Client: The target is an outer membrane protein beta-barrel domain-containing protein from Alteromonadales.

Target sequence: MKIAVFGAGALCLVAFSSNANPELGVMVGSDNGISAQFNDIRVNLGLNDFSLSGDKIIGFPEQQYFYYGFGGKWSDHHHHKLGARAVFGAHTVVDKFRFFAELQPIVYVIDDLEVKLEASAGVRYMF

Starting minibinder: MDTPTAIFIAFARIVSAVSNTDDPEKIKETVEEATEIVKEAVKDDDDDKDPVDIFATMVAILIA

Here is the predicted structure of the unmutated complex.
């Protein structure tokens, strides 16, 4: 029997195997670190402040230049900081690389509502 | 330069400005410049319902 961590990973891989287009890469900006996307689910791991974000990414059917999305961010740099965010971005594909740049208006909801505008850019390899 | 790359670069300039400065006037100038680049990249479409133009406008309003 696989350990619980492997089970969670297998669940992500099953989604990947079903219809996923996995991408893995790096990002810089408000958070510097690792960016991964599996079809329409994006997971970012910020290494400079230990943050974790998850987003649902939605493309526009009539053009491929822009995307939008929504999700949440959990951050360790403020302890218990939790926010809900929208994502607006642009991307382009060169060979097997996706370059992206995005803006992330976020509402942090711990203690008080705080509205911030964050941003990220990077590149992911498309397997 | 093809259209998707030109649009990406224009938007990336906005992202860079938001990341690197707190000066609203500098961000606004960058957004205006980037919006013009996007309009040039898609100049066969001057419809206000163009998702590219609408998206660029919404980014400008959101930042301003």

Consultant: The structures here are computed, so every effect on binding is a prediction, not a measurement.

Client: Evaluate methionine in place of Phe11 and valine in place of Ser19, in the binder's first helix. Phe11 lies across the target's Phe88 to Ala90 and Ala101 to Leu103; Ser19 grazes its Gly29 and Ala119.

Consultant: This variant is predicted to outperform the start and becomes the current lead. Met11 keeps those contacts except Glu102, while Val19 settles against Gly29 and Ala119. A flexible chain and a nonpolar one plausibly suit this greasy surface, though their contributions cannot be separated.

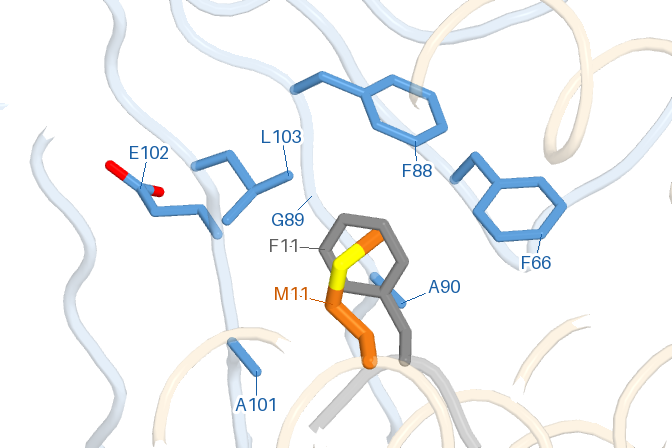
Methionine in place of Phe11 near target Phe88, Ala101 and Leu103, with the old side chain gray, the new orange and the target blue. Only one of the repeated predictions is pictured each time, with dashes for its possible hydrogen bonds; the discussion ignores those that don't recur across predictions.

Client: Would glutamate in place of Asp47, a binder loop residue with no lasting target contact, be a step backward?

Consultant: More like standing still, by prediction, so the lead stays. The longer chain only brushes the target's Glu62, Gln63 and Tyr65, probably too lightly to matter.

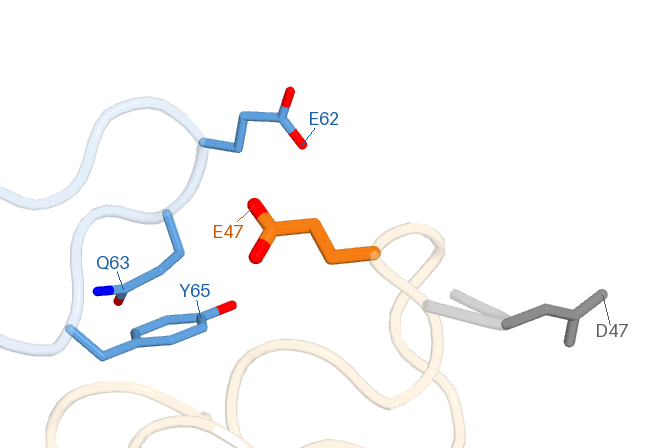
Glutamate in place of Asp47 near target Glu62, Gln63 and Tyr65, with the old binder overlaid on the new pose.

Client: Classify the effect of glutamine in place of Asp45, arginine in place of Asp50 and threonine in place of Phe55. Loop residue Asp45 hydrogen-bonds to target Tyr65; in the third helix, Asp50 sits near the like-charged target Glu62, and Phe55 rests on target Phe66.

Consultant: Predicted binding decreases. Arg50 forms a salt bridge with Glu62, but Gln45 loses the hydrogen bond and Thr55 hardly reaches Phe66. The charge pair apparently cannot repay those losses.

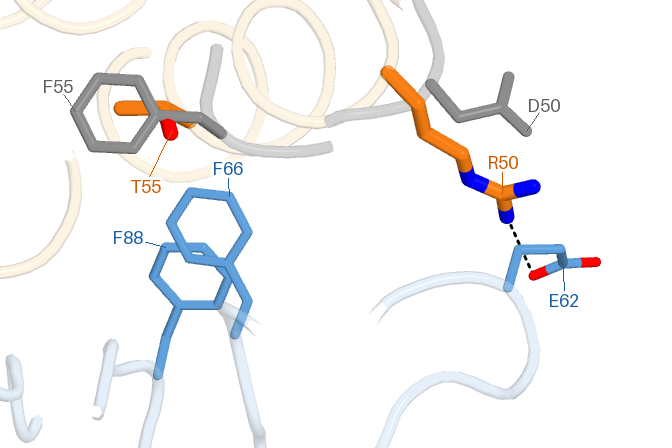
Arginine in place of Asp50 and threonine in place of Phe55, with target Glu62, Phe66 and Phe88.

Client: What happens with alanine in place of Met11, tyrosine in place of Val15 and tyrosine in place of Val59? Met11 spans target Phe88 to Ala90, Ala101 and Leu103; Val15 touches target Ala101, Glu102, Ala119 and Ser120; Val59 meets target Phe88.

Consultant: Predicted binding falls sharply, and no reliable bound arrangement emerges. Alanine may leave a gap while the tyrosines crowd spots fitted to valine, but no single mutation can be blamed.

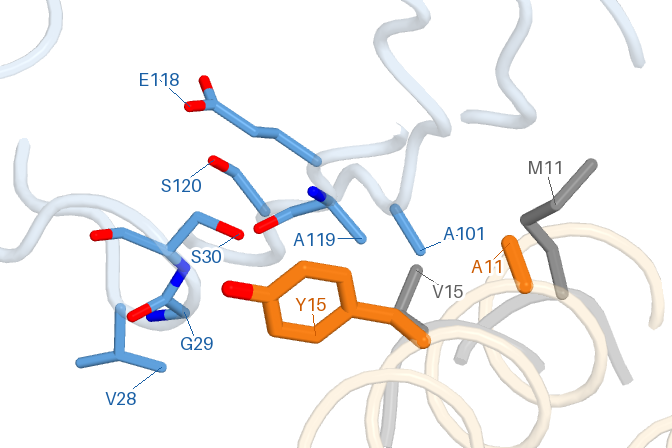
Tyrosine in place of Val15 and alanine in place of Met11, overlaid on the earlier pose near target Gly29, Ala101 and Ala119.

Client: Tell me whether arginine in place of Ile7 and proline in place of Val19 leave binding better or worse. Ile7 leans on target Tyr65 and Phe66, Val19 on target Gly29 and Ala119.

Consultant: Much worse, the predictions say, with no trustworthy placement on the target. Arginine brings charge to a hydrophobic contact, and proline may disrupt the first helix; either could be responsible.

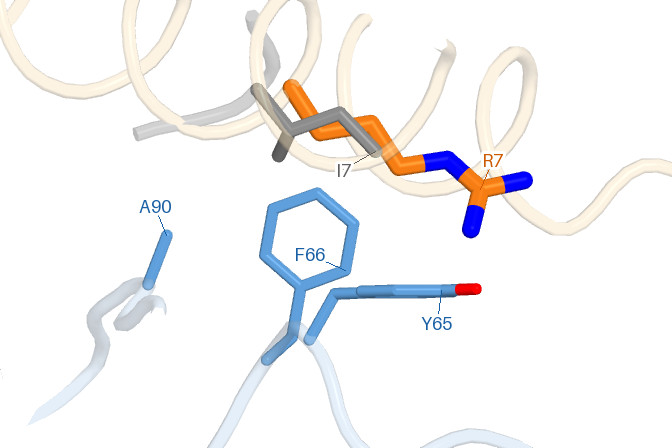
Arginine in place of Ile7, with target Tyr65, Phe66 and Ala90.

Client: My colleague expects poorer binding with phenylalanine in place of Met11, valine in place of Ile54 and valine in place of Met58. All three present residues touch target Phe88, and Ile54 also touches target Phe60. Is that so?

Consultant: The predictions agree. Phe11 keeps methionine's contacts and regains target Glu102, but neither valine holds a contact. The third helix probably needs longer side chains to reach those rings.

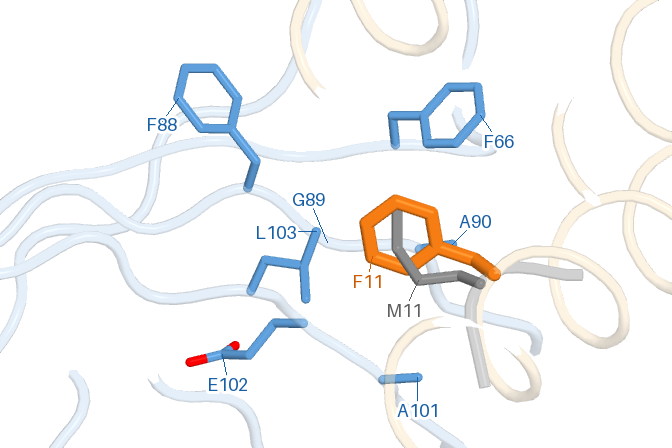
Phenylalanine in place of Met11, near target Phe88, Ala90, Ala101 and Leu103.

Client: Evaluate valine in place of Thr3, which rests against target Tyr65 early in the first helix.

Consultant: It is predicted to match the current lead, which stays. The similarly shaped valine keeps that contact. Hydrogen bonds from binder Thr5 to target Thr92 and binder Asp45 to target Tyr65 disappear, suggesting neither is essential.

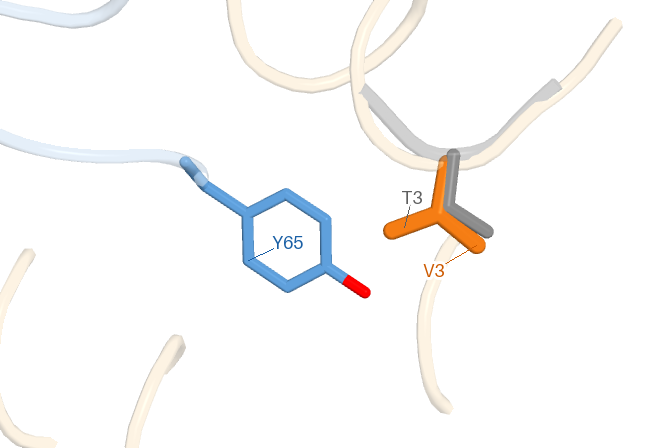
Valine in place of Thr3, beside target Tyr65.

Client: Would isoleucine in place of Pro4, tryptophan in place of Ile54 and isoleucine in place of Leu62 be a step backward? Pro4 touches target Tyr65; Ile54, target Phe60 and Phe88; Leu62, target Phe88, Leu103 and Pro105.

Consultant: Yes, a large predicted one, leaving no dependable model of the complex. Tryptophan may be too bulky, or the isoleucines may distort their helices; the cause is unresolved.

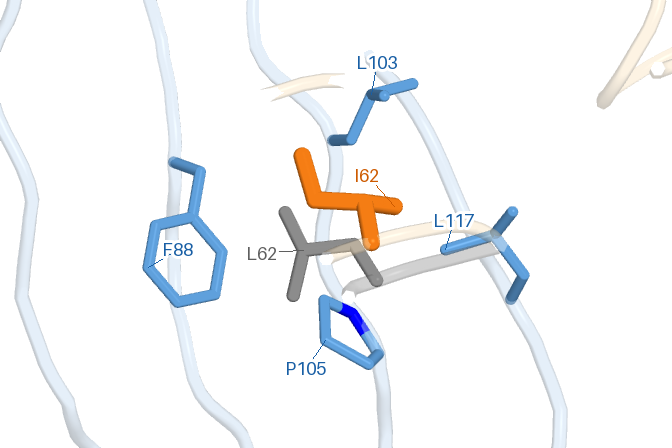
Isoleucine in place of Leu62, with target Phe88, Leu103, Pro105 and Leu117.

Client: Classify glycine in place of Met1, leucine in place of Ala12 and threonine in place of Val59. Met1 has no stable target contact, Ala12 skims target Ala101, and Val59 rests on target Phe88.

Consultant: Predicted binding increases, and this variant becomes the current lead. Leu12 presses against Ala101, Thr59 only grazes Phe88, and Gly1 stays free. Leucine may fill space above the small target alanine, though no variant tests it alone.

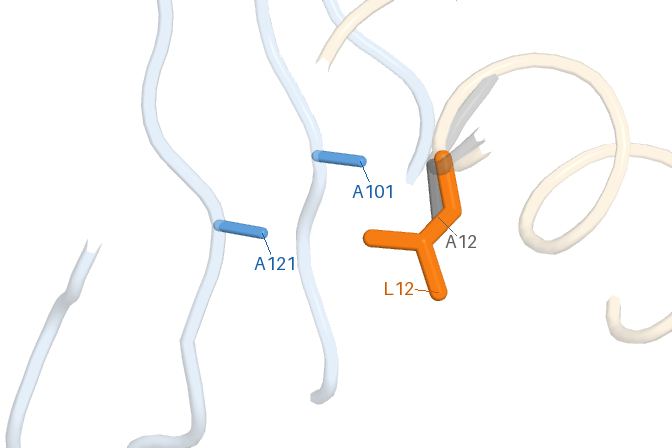
Leucine in place of Ala12, with target Ala101 and Ala121.

Client: What happens with glycine in place of Asp50, threonine in place of Ile54 and tyrosine in place of Thr59? Asp50 holds no contact here, Ile54 touches target Phe60, Gln63, Phe66 and Phe88, and Thr59 brushes that last ring.

Consultant: Binding is expected to decrease. Thr54 keeps only Phe60 and Phe66, while Gly50 and Tyr59 hold nothing. Thinner hydrophobic contact is a likely cause, and glycine may loosen the helix.

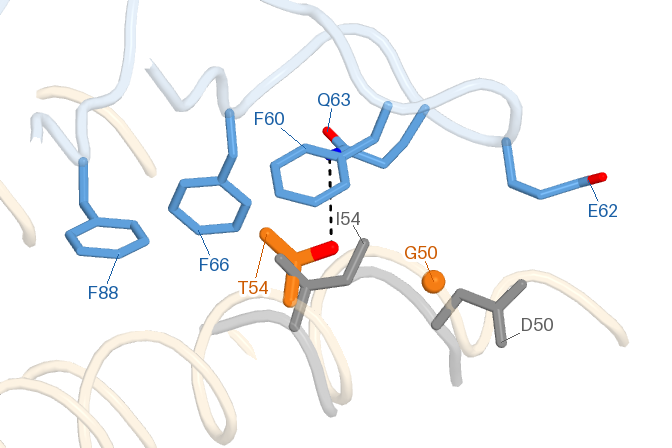
Threonine in place of Ile54 and glycine in place of Asp50, near target Phe60, Glu62, Phe66 and Phe88.

Client: Is binding better or worse with alanine in place of Leu62, which touches target Phe88, Leu103 and Pro105?

Consultant: Better, by prediction, so alanine joins the current lead. It gives up Phe88, but binder Thr59 now rests on that ring and binder Ile63 reaches target Leu117. The smaller side chain may let the helix end settle closer.

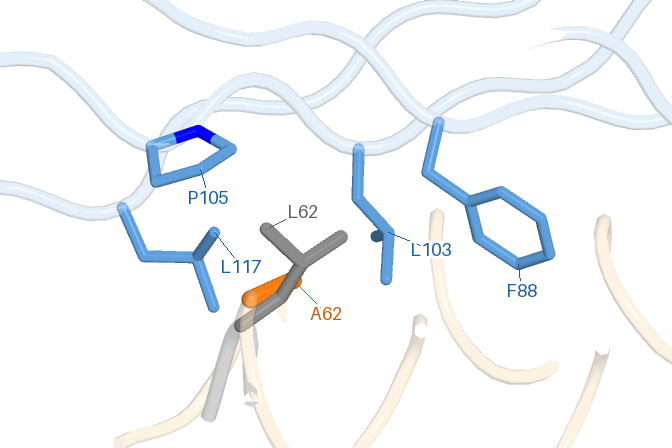
Alanine in place of Leu62, with target Phe88, Leu103, Pro105 and Leu117.

Client: My colleague expects poorer binding with leucine in place of Arg13, glutamate in place of Lys26 and phenylalanine in place of Met58. Only Met58 contacts the target, at Phe88. Your opinion?

Consultant: Predicted binding is indeed weaker. Phe58 adds target Phe60 and Tyr68, while the other two remain out of contact, so the contacts don't explain the loss. Removing two positive charges might affect the binder itself.

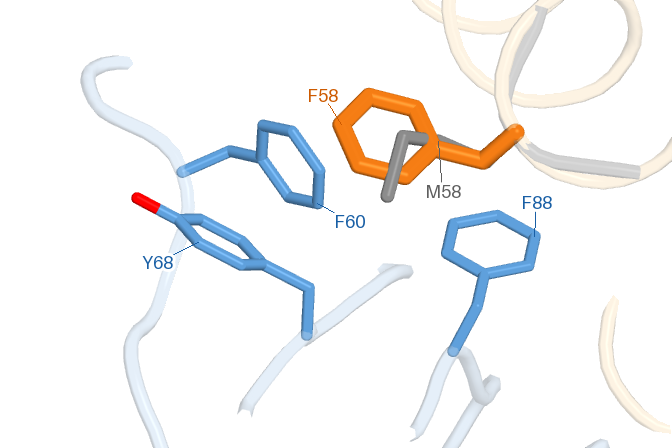
Phenylalanine in place of Met58, with target Phe60, Tyr68 and Phe88.

Client: Evaluate tryptophan in place of Phe8, methionine in place of Leu12 and leucine in place of Ala62. Phe8 covers target Thr92 and Phe99 to Ala101; Leu12 touches target Ala101; Ala62, target Leu103 and Pro105.

Consultant: It is predicted to underperform the current lead. Trp8 adds a hydrogen bond to the target's Phe100 backbone, Met12 reaches target Ala121, and Leu62 regains target Phe88, but binder Ile63 loses target Leu117. Undoing the favorable alanine probably contributes.

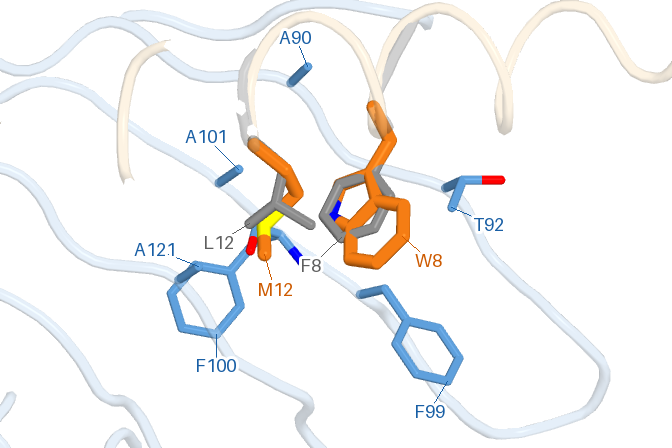
Tryptophan in place of Phe8 and methionine in place of Leu12, near target Thr92, Phe100, Ala101 and Ala121.

Client: Would alanine in place of Ser16, which has no regular target contact, and phenylalanine in place of Met58, which touches target Phe88, be a step backward?

Consultant: No, predicted binding holds level, and the lead stays. Ala16 makes no contact, and Phe58 again meets target Phe60, Tyr68 and Phe88. The ring seems tolerated, which points to its companions as the earlier problem.

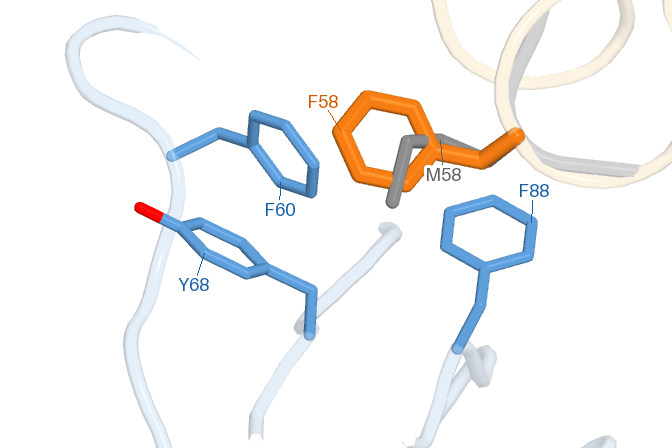
Phenylalanine in place of Met58, beside target Phe60, Tyr68 and Phe88.

Client: Classify phenylalanine in place of Met58, threonine in place of Ile63 and valine in place of Ala64. Met58 touches target Phe88, Ile63 touches target Leu117, and the terminal Ala64 is free.

Consultant: Predicted binding increases, making this the current lead. Thr63 and Val64 hold no contacts, but Phe58 now nestles among target Phe60, Phe66, Tyr67, Tyr68 and Phe88. Since the ring brought no gain before, the altered chain end may help it seat in this aromatic cluster.

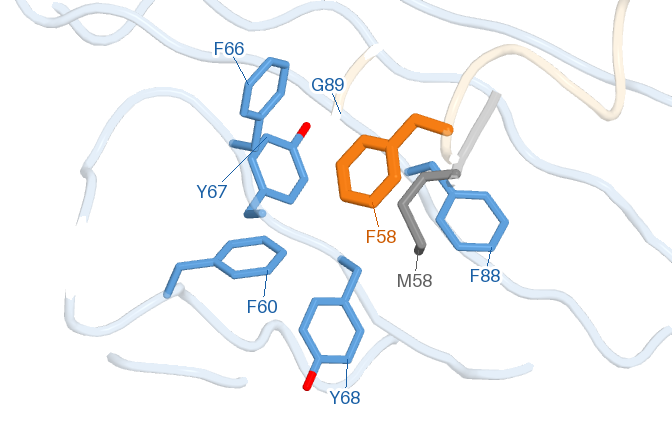
Phenylalanine in place of Met58, among target Phe60, Phe66, Tyr67, Tyr68 and Phe88.

Client: What happens with lysine in place of Asp50 and glutamate in place of Asp53? Asp50 lies near the target's negative Glu62, and Asp53 has no persistent contact.

Consultant: Predicted binding stays put, as does the lead. The like-charge pairing disappears, but neither new residue engages the target, and binder Phe58 loses target Phe66 and Tyr67 as other contacts form. That repulsion seems minor.

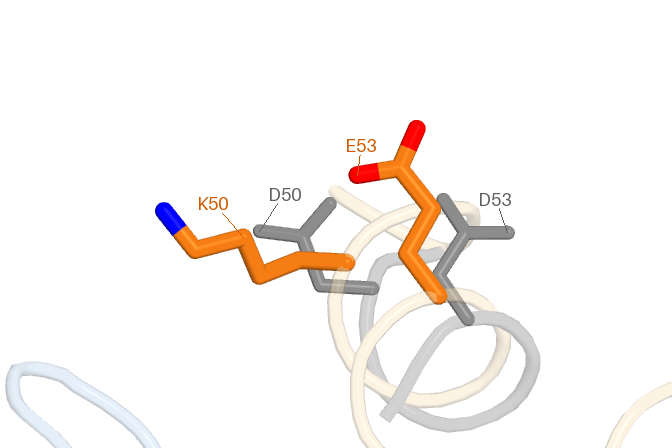
Lysine in place of Asp50 and glutamate in place of Asp53, with no target residue close enough to draw.

Client: Which design is best overall?

Consultant: The one carrying Gly1, Met11, Leu12, Val19, Phe58, Thr59, Ala62, Thr63 and Val64. It is predicted to bind far better than the start, with a confidently modelled interface.

Final sequence: GDTPTAIFIAMLRIVSAVVNTDDPEKIKETVEEATEIVKEAVKDDDDDKDPVDIFATFTAIATV

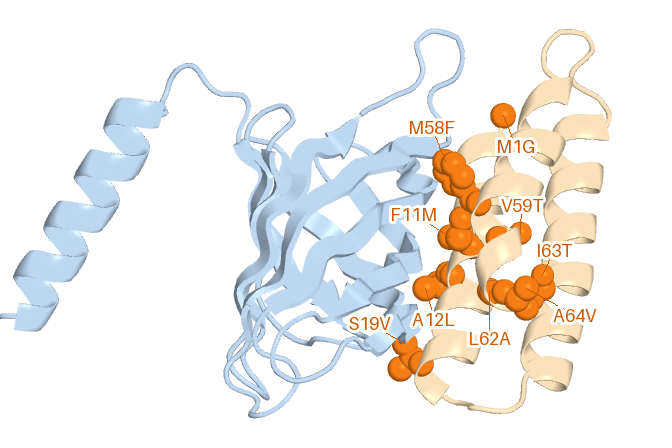
The whole final complex, with the target pale blue, the binder pale orange and the changed side chains as orange spheres.

Client: What does this target want from a binder?

Consultant: The predictions favor two hydrophobic helix faces. On the first helix, Phe8, Met11, Leu12, Val15, Val18 and Val19 cover the target's strands around Ala90, Ala101 and Ala119, with valines toward the far end, while Pro4 and Ile7 meet target Tyr65. On the third, Ile54, Phe55 and Phe58 supply substantial nonpolar side chains to the target's aromatic cluster, and small alanine is preferred at 62.

They disfavor variants that shorten 11, 54, 55 or 58, put tyrosine at 15 or 59 or tryptophan at 54, or bring charge to 7 or proline to 19, though these were all tested in combinations. Variants adding a salt bridge or backbone hydrogen bond show no net predicted gain, so close nonpolar fit appears to matter most.